Side-chain replacements in a minibinder for stromal cell-derived factor 2

Target, mouse stromal cell-derived factor 2: SNMAVVTCGSVVKLLNTRHNVRLHSHDVRYGSGSGQQSVTGVTSVDDSNSYWRIRGKTATVCERGTPIKCGQPIRLTHINTGRNLHSHHFTSPLSGNQEVSAFGEEGEGDYLDDWTVLCNGPYWVRDGEVRFKHSSTDVLLSVTGEQYGRPISGQKEVHGMAQPSQNNYWKAMEGIFMKPSELLRAEVHHAEL

Starting binder: MRREIRRLLPEFSDDNEDRERAVEVVFEMLGRMFPDVDPDDVVVSAAILSSALREARRRRAAR

Backbone model:
């Protein structure tokens, strides 16, 4: 049967379940910290800047349709700008937590683009809660409710935090998903027991 | 694929023009996001189908 697994090559929106915002970016840079492209949370269900492609970790190719294992590092590439979800030790503008940005060009950045998918099971499944741990610095992708004023009024700050909480759960419910190959579907089905 | 997408669009639309335009919106997304991928190799979520219908309606209203 179809396990609804999330796979490499899929394009998804990522919903923070506590704050009901979707991960968003566009070509607006932070005025502080890294100066890199901003990453925020938006409430609009139809926002065109909330699509992210799931790819393997830096310097690897994850064949499209390959199910994503819990514990696997990945990159998330913003569809409209080609920049990768990224983090490093800069202070975020509103909360003072670790800055999260979008970095790179045409899908190529550096190892600070890697995020480990944390979930309870062998595979990341659609509608399943996951956390994204920044692979190099161990912070979790989070939203705590701080909102920007102009020019991005109403968008919420997205940042990295060390402690697990309800603020760092995400779901991949919305998207266009690559189907796993028939061989890989058999493996996933067996593991689901 | 086109017939499958059309069949899955929300039933509340009595306007076949909006449904056909929503199919076109979905194929625009596939062409942009999944070049060289057979549409039978992807699953388009119900949320995306609903979003495509809303986009088709927005495009008609903006004329």
């Amino acid at each position: 049967s179809n396990m609804a697994v999330v796979t490499c090559g899929s394009v998804v929106k990522l919903l923070n379940t506590r704050h009901n915002v979707r991960l968003h970016s566009h070509d607006v840079r932070y005025g502080s910290g890294s100066g890199q492209q901003s990453v925020t949370g938006v409430t609009s269900v139809d926002d065109s800047n909330s699509y992210w492609r799931i790819r393997g970790k830096t310097a690897t190719v994850c064949e499209r349709g390959t199910p994503i294992k819990c514990g696997q590092p990945i990159r998330l590439t913003h569809i409209n700008t080609g920049r990768n979800l990224h983090s490093h030790h800069f202070t975020s503008p509103l909360s003072g937590n670790q800055e999260v940005s979008a970095f790179g060009e045409e899908g190529e950045g550096d190892y600070l683009d890697d995020w480990t998918v944390l979930c309870n099971g062998p595979y990341w499944v659609r509608d399943g809660e996951v956390r994204f741990k920044h692979s190099s610095t161990d912070v979790l992708l989070s939203v705590t409710g701080e909102q920007y004023g102009r020019p991005i009024s109403g968008q919420k700050e997205v940042h990295g935090m060390a402690q697990p909480s309800q603020n760092n759960y995400w779901k991949a419910m919305e998207g266009i998903f690559m189907k796993p190959s028939e061989l890989l579907r058999a493996e996933v089905h067996h593991a689901e027991l | 694929m086109r017939r499958e997408i059309r069949r899955l669009l929300p039933e509340f639309s009595d306007d076949n023009e909006d449904r056909e335009r929503a199919v076109e919106v979905v194929f625009e997304m596939l062409g942009r996001m999944f070049p060289d991928v057979d549409p039978d190799d992807v699953v388009v979520s119900a949320a995306i189908l609903s979003s495509a219908l809303r986009e088709a309606r927005r495009r008609r209203a903006a004329r």

All structures and outcomes here come from comparing computed models of the complex, and none is measured.

1. Problem: Binder R32 in helix 2 grazes target I79 and N80, V42 in the binder's strand rests on target I176, F177 and M178, and A47 in helix 3 meets target E174. What is the verdict on R32Y, V42L and A47Q? Solution: Neutral, by prediction, so the starting design stays. Y32 packs against target I79 and hydrogen-bonds to N80, L42 loses target F177, and Q47 stays on target E174. Binder I48 also loses target I176, so gains and losses may cancel.

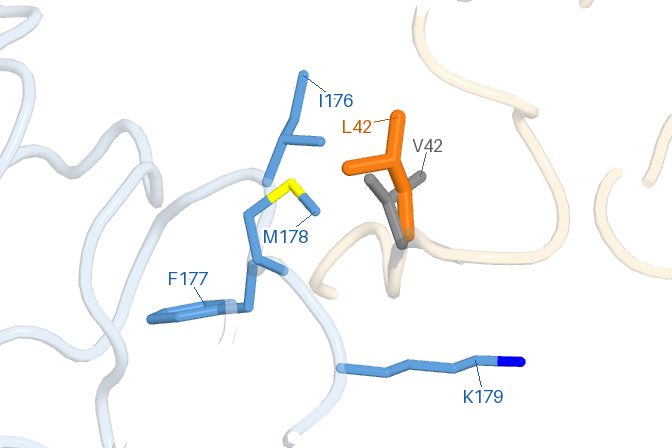
V42L beside target I176, F177 and M178, with the old side chain gray, the new one orange and target residues blue. Throughout, dashed lines are the polar contacts of just the one model drawn; the discussion ignores those that don't recur across predictions.

2. Problem: Binder loop residue D36 brushes target R64, strand residue V43 pairs its backbone with target F177 and touches K179, and A47 meets target E174. Weaker or stronger: the binder with D36Y, V43Q and A47K? Solution: Weaker in the model, and the candidate is dropped. Y36 still only brushes target R64, while Q43 keeps the pairing and trades target K179 for a hydrogen bond to R126. K47 lies near another positive residue, R22, and binder I48 loses target I176. Repulsion and lost packing may both contribute.

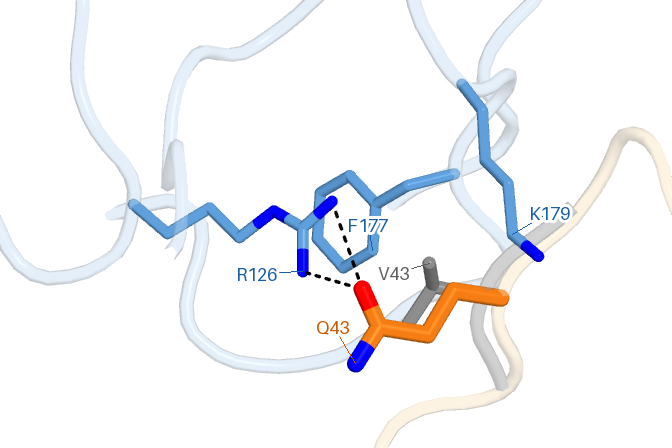
V43Q with target R126, F177 and K179.

3. Problem: In the binder's loops, F34 covers target V11, I176 and M178, and S45 hydrogen-bonds to the backbone of target G175. Binder A47 meets target E174. Is the F34M, S45D, A47E variant a weaker or stronger partner? Solution: Slightly weaker, the prediction suggests, and it is not kept. M34 retains the same partners, and D45 and E47 both hydrogen-bond to the backbone of target E174. Placing two acids beside that glutamate may cost more than these bonds return. Binder S51 also loses its hydrogen bond to target D46.

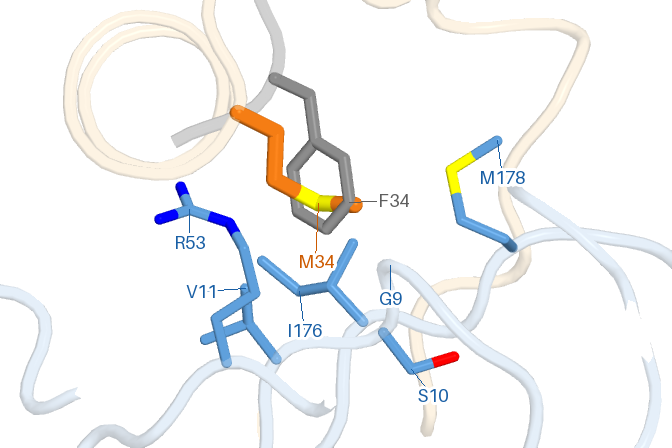
F34M among target V11, I176 and M178.

4. Problem: Binder F34 and V42 share target I176 and M178, while D36 brushes target R64. Do F34W, D36W and V42E hurt binding? Solution: Yes, predicted binding suffers greatly, and the starting design stays. The binder cannot be placed reliably, so its new contacts are unknown. A charge on the hydrophobic patch or an oversized ring at position 34 could be responsible.

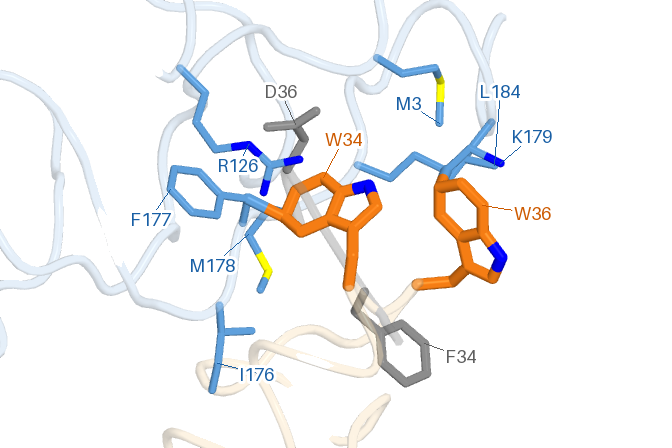
F34W and D36W, with the old binder overlaid on the new pose and target I176, F177, M178 and K179 drawn.

5. Problem: Binder I5 in helix 1 has no lasting target contact, V42 rests on target I176, F177 and M178, and A47 meets target E174. Can you tell whether I5L, V42L and A47Q improve or worsen binding? Solution: They improve predicted binding, and this becomes the best design so far. L42 and Q47 sit as in candidate 1, and L5 stays off the target. This time binder I48 keeps target I176. The difference from candidate 1 may reflect an indirect effect of I5L or the retention of binder R32.

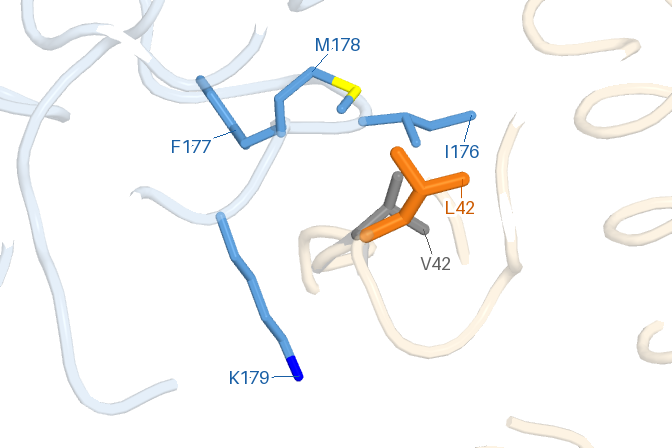
V42L alongside target I176, F177, M178 and K179.

6. Problem: Binder M33 in helix 2 nestles against target V11, Y51 and I79, V43 pairs with target F177, and R54 in helix 3 forms a salt bridge with target D46. What is the verdict on M33Y, V43D and R54H? Solution: Detrimental, as modelled, so none is kept. Y33 has the same partners, and D43 gains a salt bridge to target R126. H54 offers target D46 a hydrogen bond in place of the bridge, and binder R58 loses its own bridge there. The lost charge pairing is a plausible cause, as is the bulk of Y33.

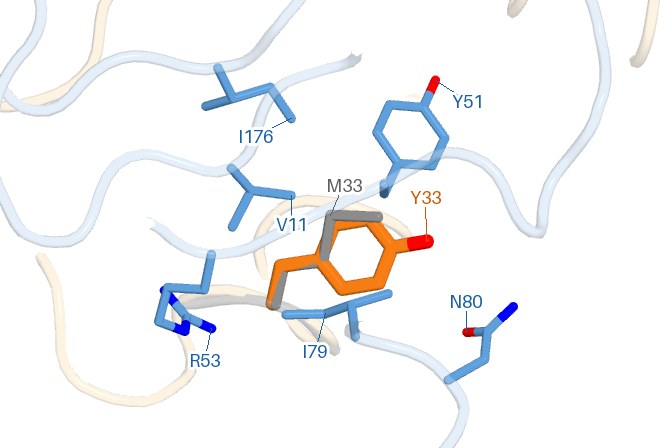
M33Y with target V11, Y51, R53 and I79.

7. Problem: Binder M33 lies on target V11, Y51 and I79, F34 on target V11, I176 and M178, and Q47 on target E174. Weaker or stronger: the binder with M33L, F34M and Q47E? Solution: Neither, by prediction, and the best design so far stands. L33 adds target I176, M34 keeps its partners and E47 adds target M173, while binder M29 loses target Y51 and I176. The hydrophobic patch seems to accept other nonpolar side chains of moderate size.

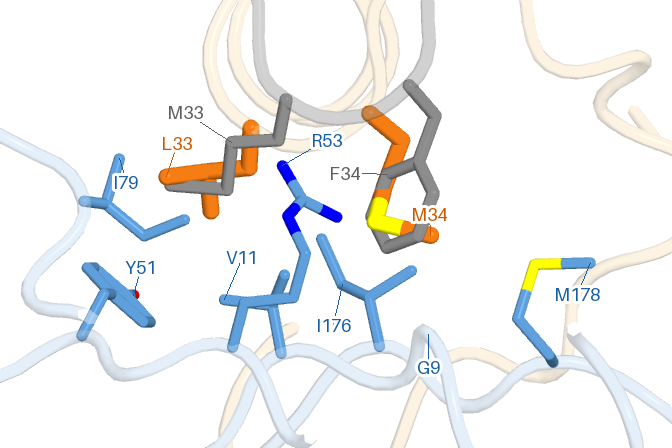
M33L and F34M with target V11, Y51, I79, I176 and M178.

8. Problem: Binder R32 hydrogen-bonds to target N80, M33 lies on target V11, Y51 and I79, and L42 on target I176 and M178. Is the R32W, M33W, L42E variant a weaker or stronger partner? Solution: Far weaker, it appears from the model, and it is discarded. No trustworthy arrangement of the complex emerges. Glutamate at position 42 is shared with candidate 4, which suggests a penalty for burying charge, although the tryptophans may also crowd the interface.

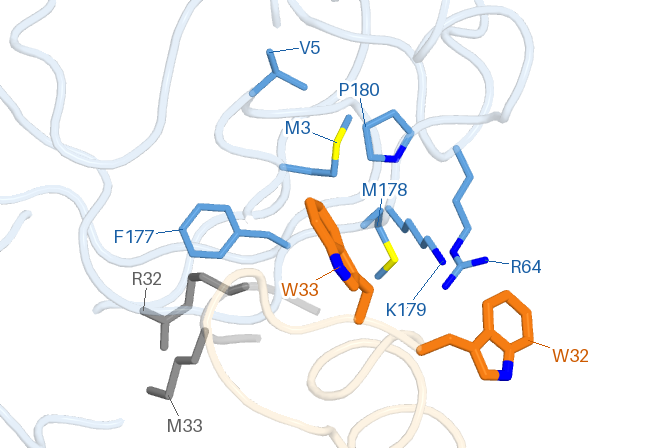
M33W and R32W, with the old binder overlaid on the new pose and target R64, F177, M178 and K179 drawn.

9. Problem: Binder R3 in helix 1 and S50 in helix 3 make no regular contact with the target, while R32 hydrogen-bonds to target N80. Do R3E, R32Y and S50Q hurt binding? Solution: No, they are predicted to help, and all three are carried forward. Y32 keeps the bond to target N80 and adds packing against I79, as suits a ring with a polar tip. E3 and Q50 stay off the target. Since R32Y is also part of neutral candidate 1, it cannot take sole credit.

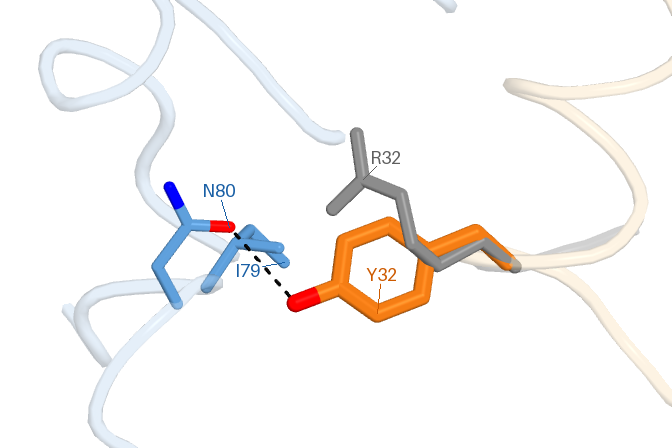
R32Y beside target I79 and N80.

10. Problem: In binder helix 2, R21 has no consistent target partner and L30 touches target I176. In helix 3, I48 meets target Y51, E174, G175 and I176. Can you tell whether R21I, L30I and I48V improve or worsen binding? Solution: They slightly improve computed binding, making this the best design so far. I21 stays off the target, I30 only skims target I176, and V48 keeps just target G175 and I176. Binder S45 regains target E174, but the mostly reduced contacts do not explain the gain.

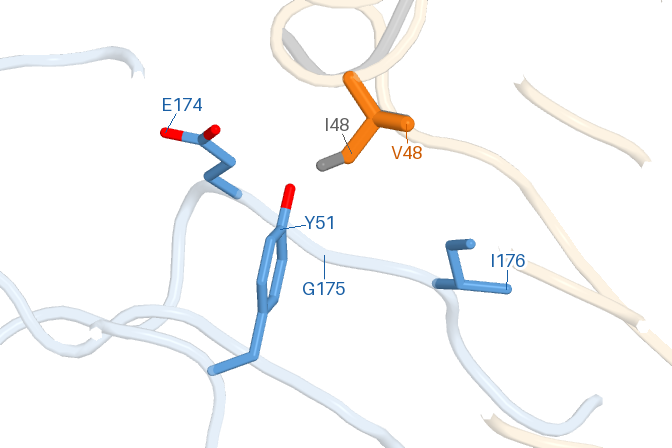
I48V with target Y51, E174, G175 and I176.

11. Problem: Binder V25 in helix 2 has no lasting target contact, F34 covers target V11, I176 and M178, and V43 pairs with target F177 and touches K179. What is the verdict on V25I, F34M and V43E? Solution: Neutral in the prediction, so none is adopted. I25 gains no partner, and M34 covers the same patch. E43 keeps the backbone pairing and exchanges packing on target K179 for a salt bridge to R126. Such a bridge may do little more than repay the cost of shedding water.

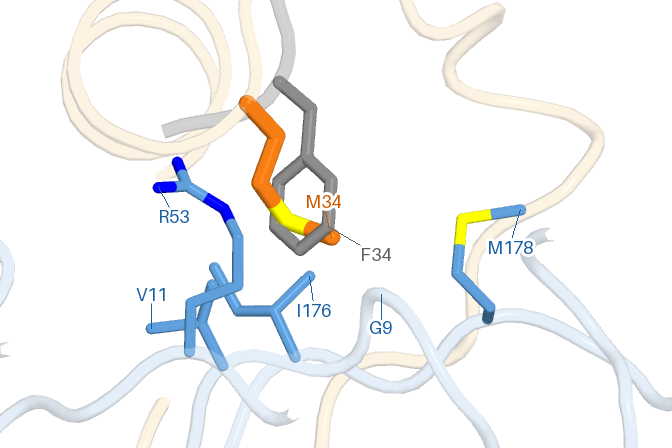
F34M with target G9, V11, R53, I176 and M178.

12. Problem: Binder M29 in helix 2 spans target Y51 and I176, V43 meets target F177 and K179, and V48 rests on target G175 and I176. Weaker or stronger: the binder with M29I, V43E and V48I? Solution: Slightly weaker, as computed, and it is set aside. E43 again bridges to target R126 and I48 recovers target Y51 and E174, but I29 loses target Y51. The shorter reach at position 29 may matter, as may the reversal of I48V.

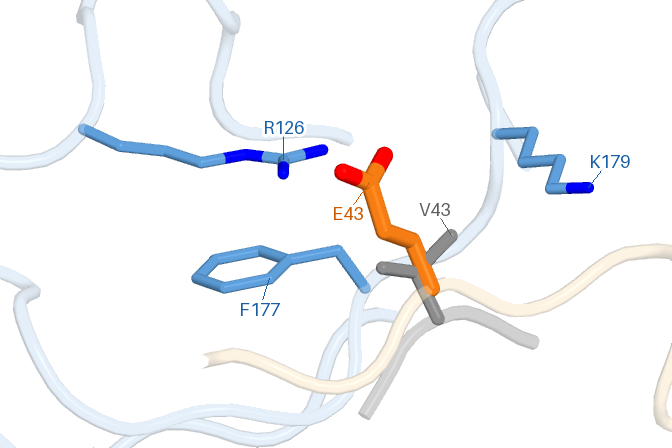
V43E with target R126, F177 and K179.

13. Problem: Binder M33 now lies on target V11 and Y51, F34 on target V11, I176 and M178, and loop residue V37 on target M178. Is the M33L, F34M, V37A variant a weaker or stronger partner? Solution: Apparently neither, by prediction, so nothing is carried forward. L33 adds target I79 as binder Y32 loses it, M34 holds its patch, and A37 scarcely reaches target M178. As in candidate 7, binder M29 loses its packing, suggesting that these nonpolar contacts can be redistributed at little cost.

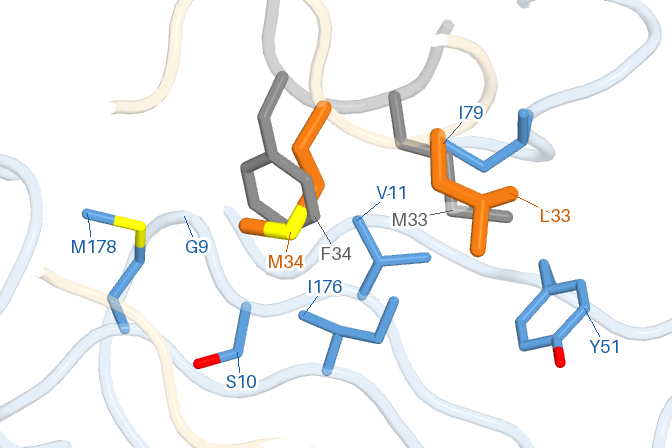
M33L and F34M among target V11, Y51, I79, I176 and M178.

14. Problem: Binder M33 lies on target V11 and Y51, Q47 meets target E174, and R54 bridges to target D46. Do M33Y, Q47F and R54L hurt binding? Solution: Yes, they hurt modelled binding and are dropped. Y33 adds target I79 and F47 adds target M173. L54 touches target D46 but cannot pair with its charge, and binder S51 loses its hydrogen bond there. The missing bridge is a likely cause, though, as in candidate 6, it cannot be separated from M33Y.

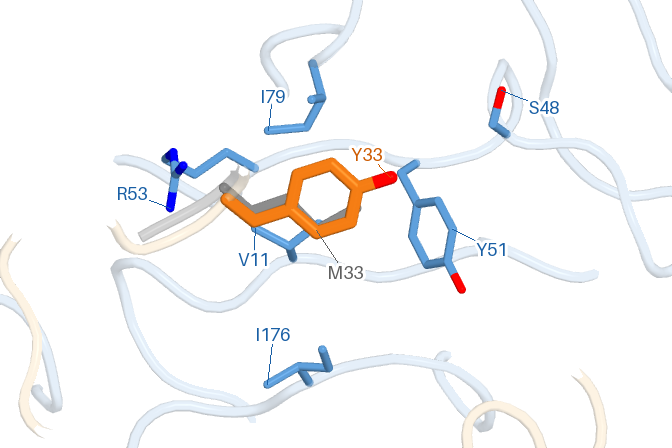
M33Y beside target V11, Y51, I79 and I176.

15. Problem: Binder Y32 engages target I79 and N80, L42 rests on target I176 and M178, and S45 touches target E174 and hydrogen-bonds to G175. Can you tell whether Y32T, L42T and S45Y improve or worsen binding? Solution: They worsen predicted binding severely and are not kept. The binder's position is too uncertain for contacts to be read. Threonines may provide too little nonpolar surface, and tyrosine may not fit where serine approaches the target backbone.

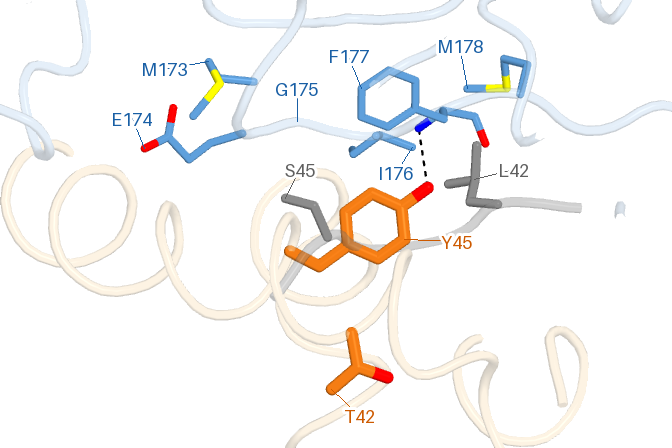
S45Y and L42T with target residues M173 through M178.

16. Problem: Binder D36 now has a backbone hydrogen bond with target R64, Q47 meets target E174, and R54 bridges to target D46. What is the verdict on D36W, Q47F and R54K? Solution: Neutral, as predicted, and the best design so far stands. W36 grazes target R64 and F47 adds target M173. K54 keeps the bridge to target D46, although binder S51 and R58 lose their bonds to it. This supports a role for positive charge at position 54, and makes D36W and Q47F less likely culprits in candidates 4 and 14.

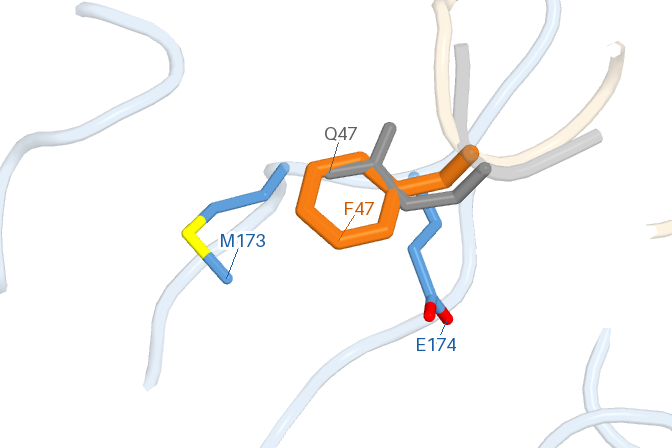
Q47F beside target M173 and E174.

The overall best is candidate 10, which is predicted to bind far better than the start. It carries R3E, I5L, R21I, L30I, R32Y, V42L, A47Q, I48V and S50Q.

Final binder: MREELRRLLPEFSDDNEDREIAVEVVFEMIGYMFPDVDPDDLVVSAQVLQSALREARRRRAAR

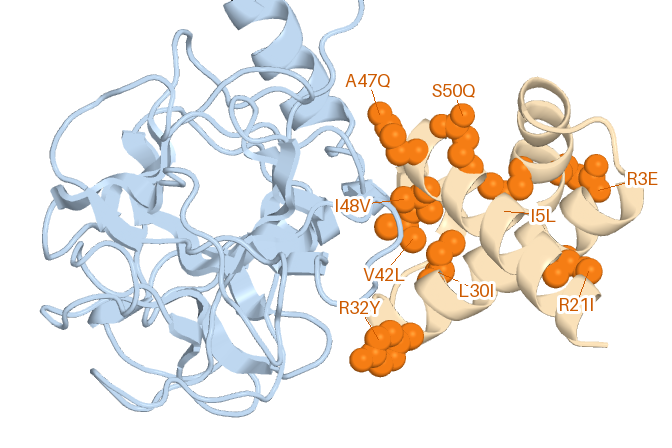
The whole final complex, with the target pale blue, the binder pale orange and side chains that differ from the start as orange spheres.

The predictions favor a binder that pairs its backbone at positions 41, 43 and 45 with target K179, F177 and G175, and covers target V11, Y51, I176 and M178 with nonpolar side chains. Suitable choices are methionine at binder position 29, methionine or leucine at 33, phenylalanine or methionine at 34, leucine or valine at 42, and valine at 44 and 48. Around this core, they favor a small serine at 45, tyrosine at 32 against target I79 and N80, and arginine or lysine at 54 facing target D46. Binder positions 36 and 47 appear more permissive, and reaching target R126 from position 43 brings no evident benefit.

The predictions argue against charged or polar residues at binder position 42, tyrosine or tryptophan at 33, tryptophan at 34, a bulky or acidic residue at 45, and loss of the positive charge at 54. Because every candidate combines replacements, each of these preferences remains an inference.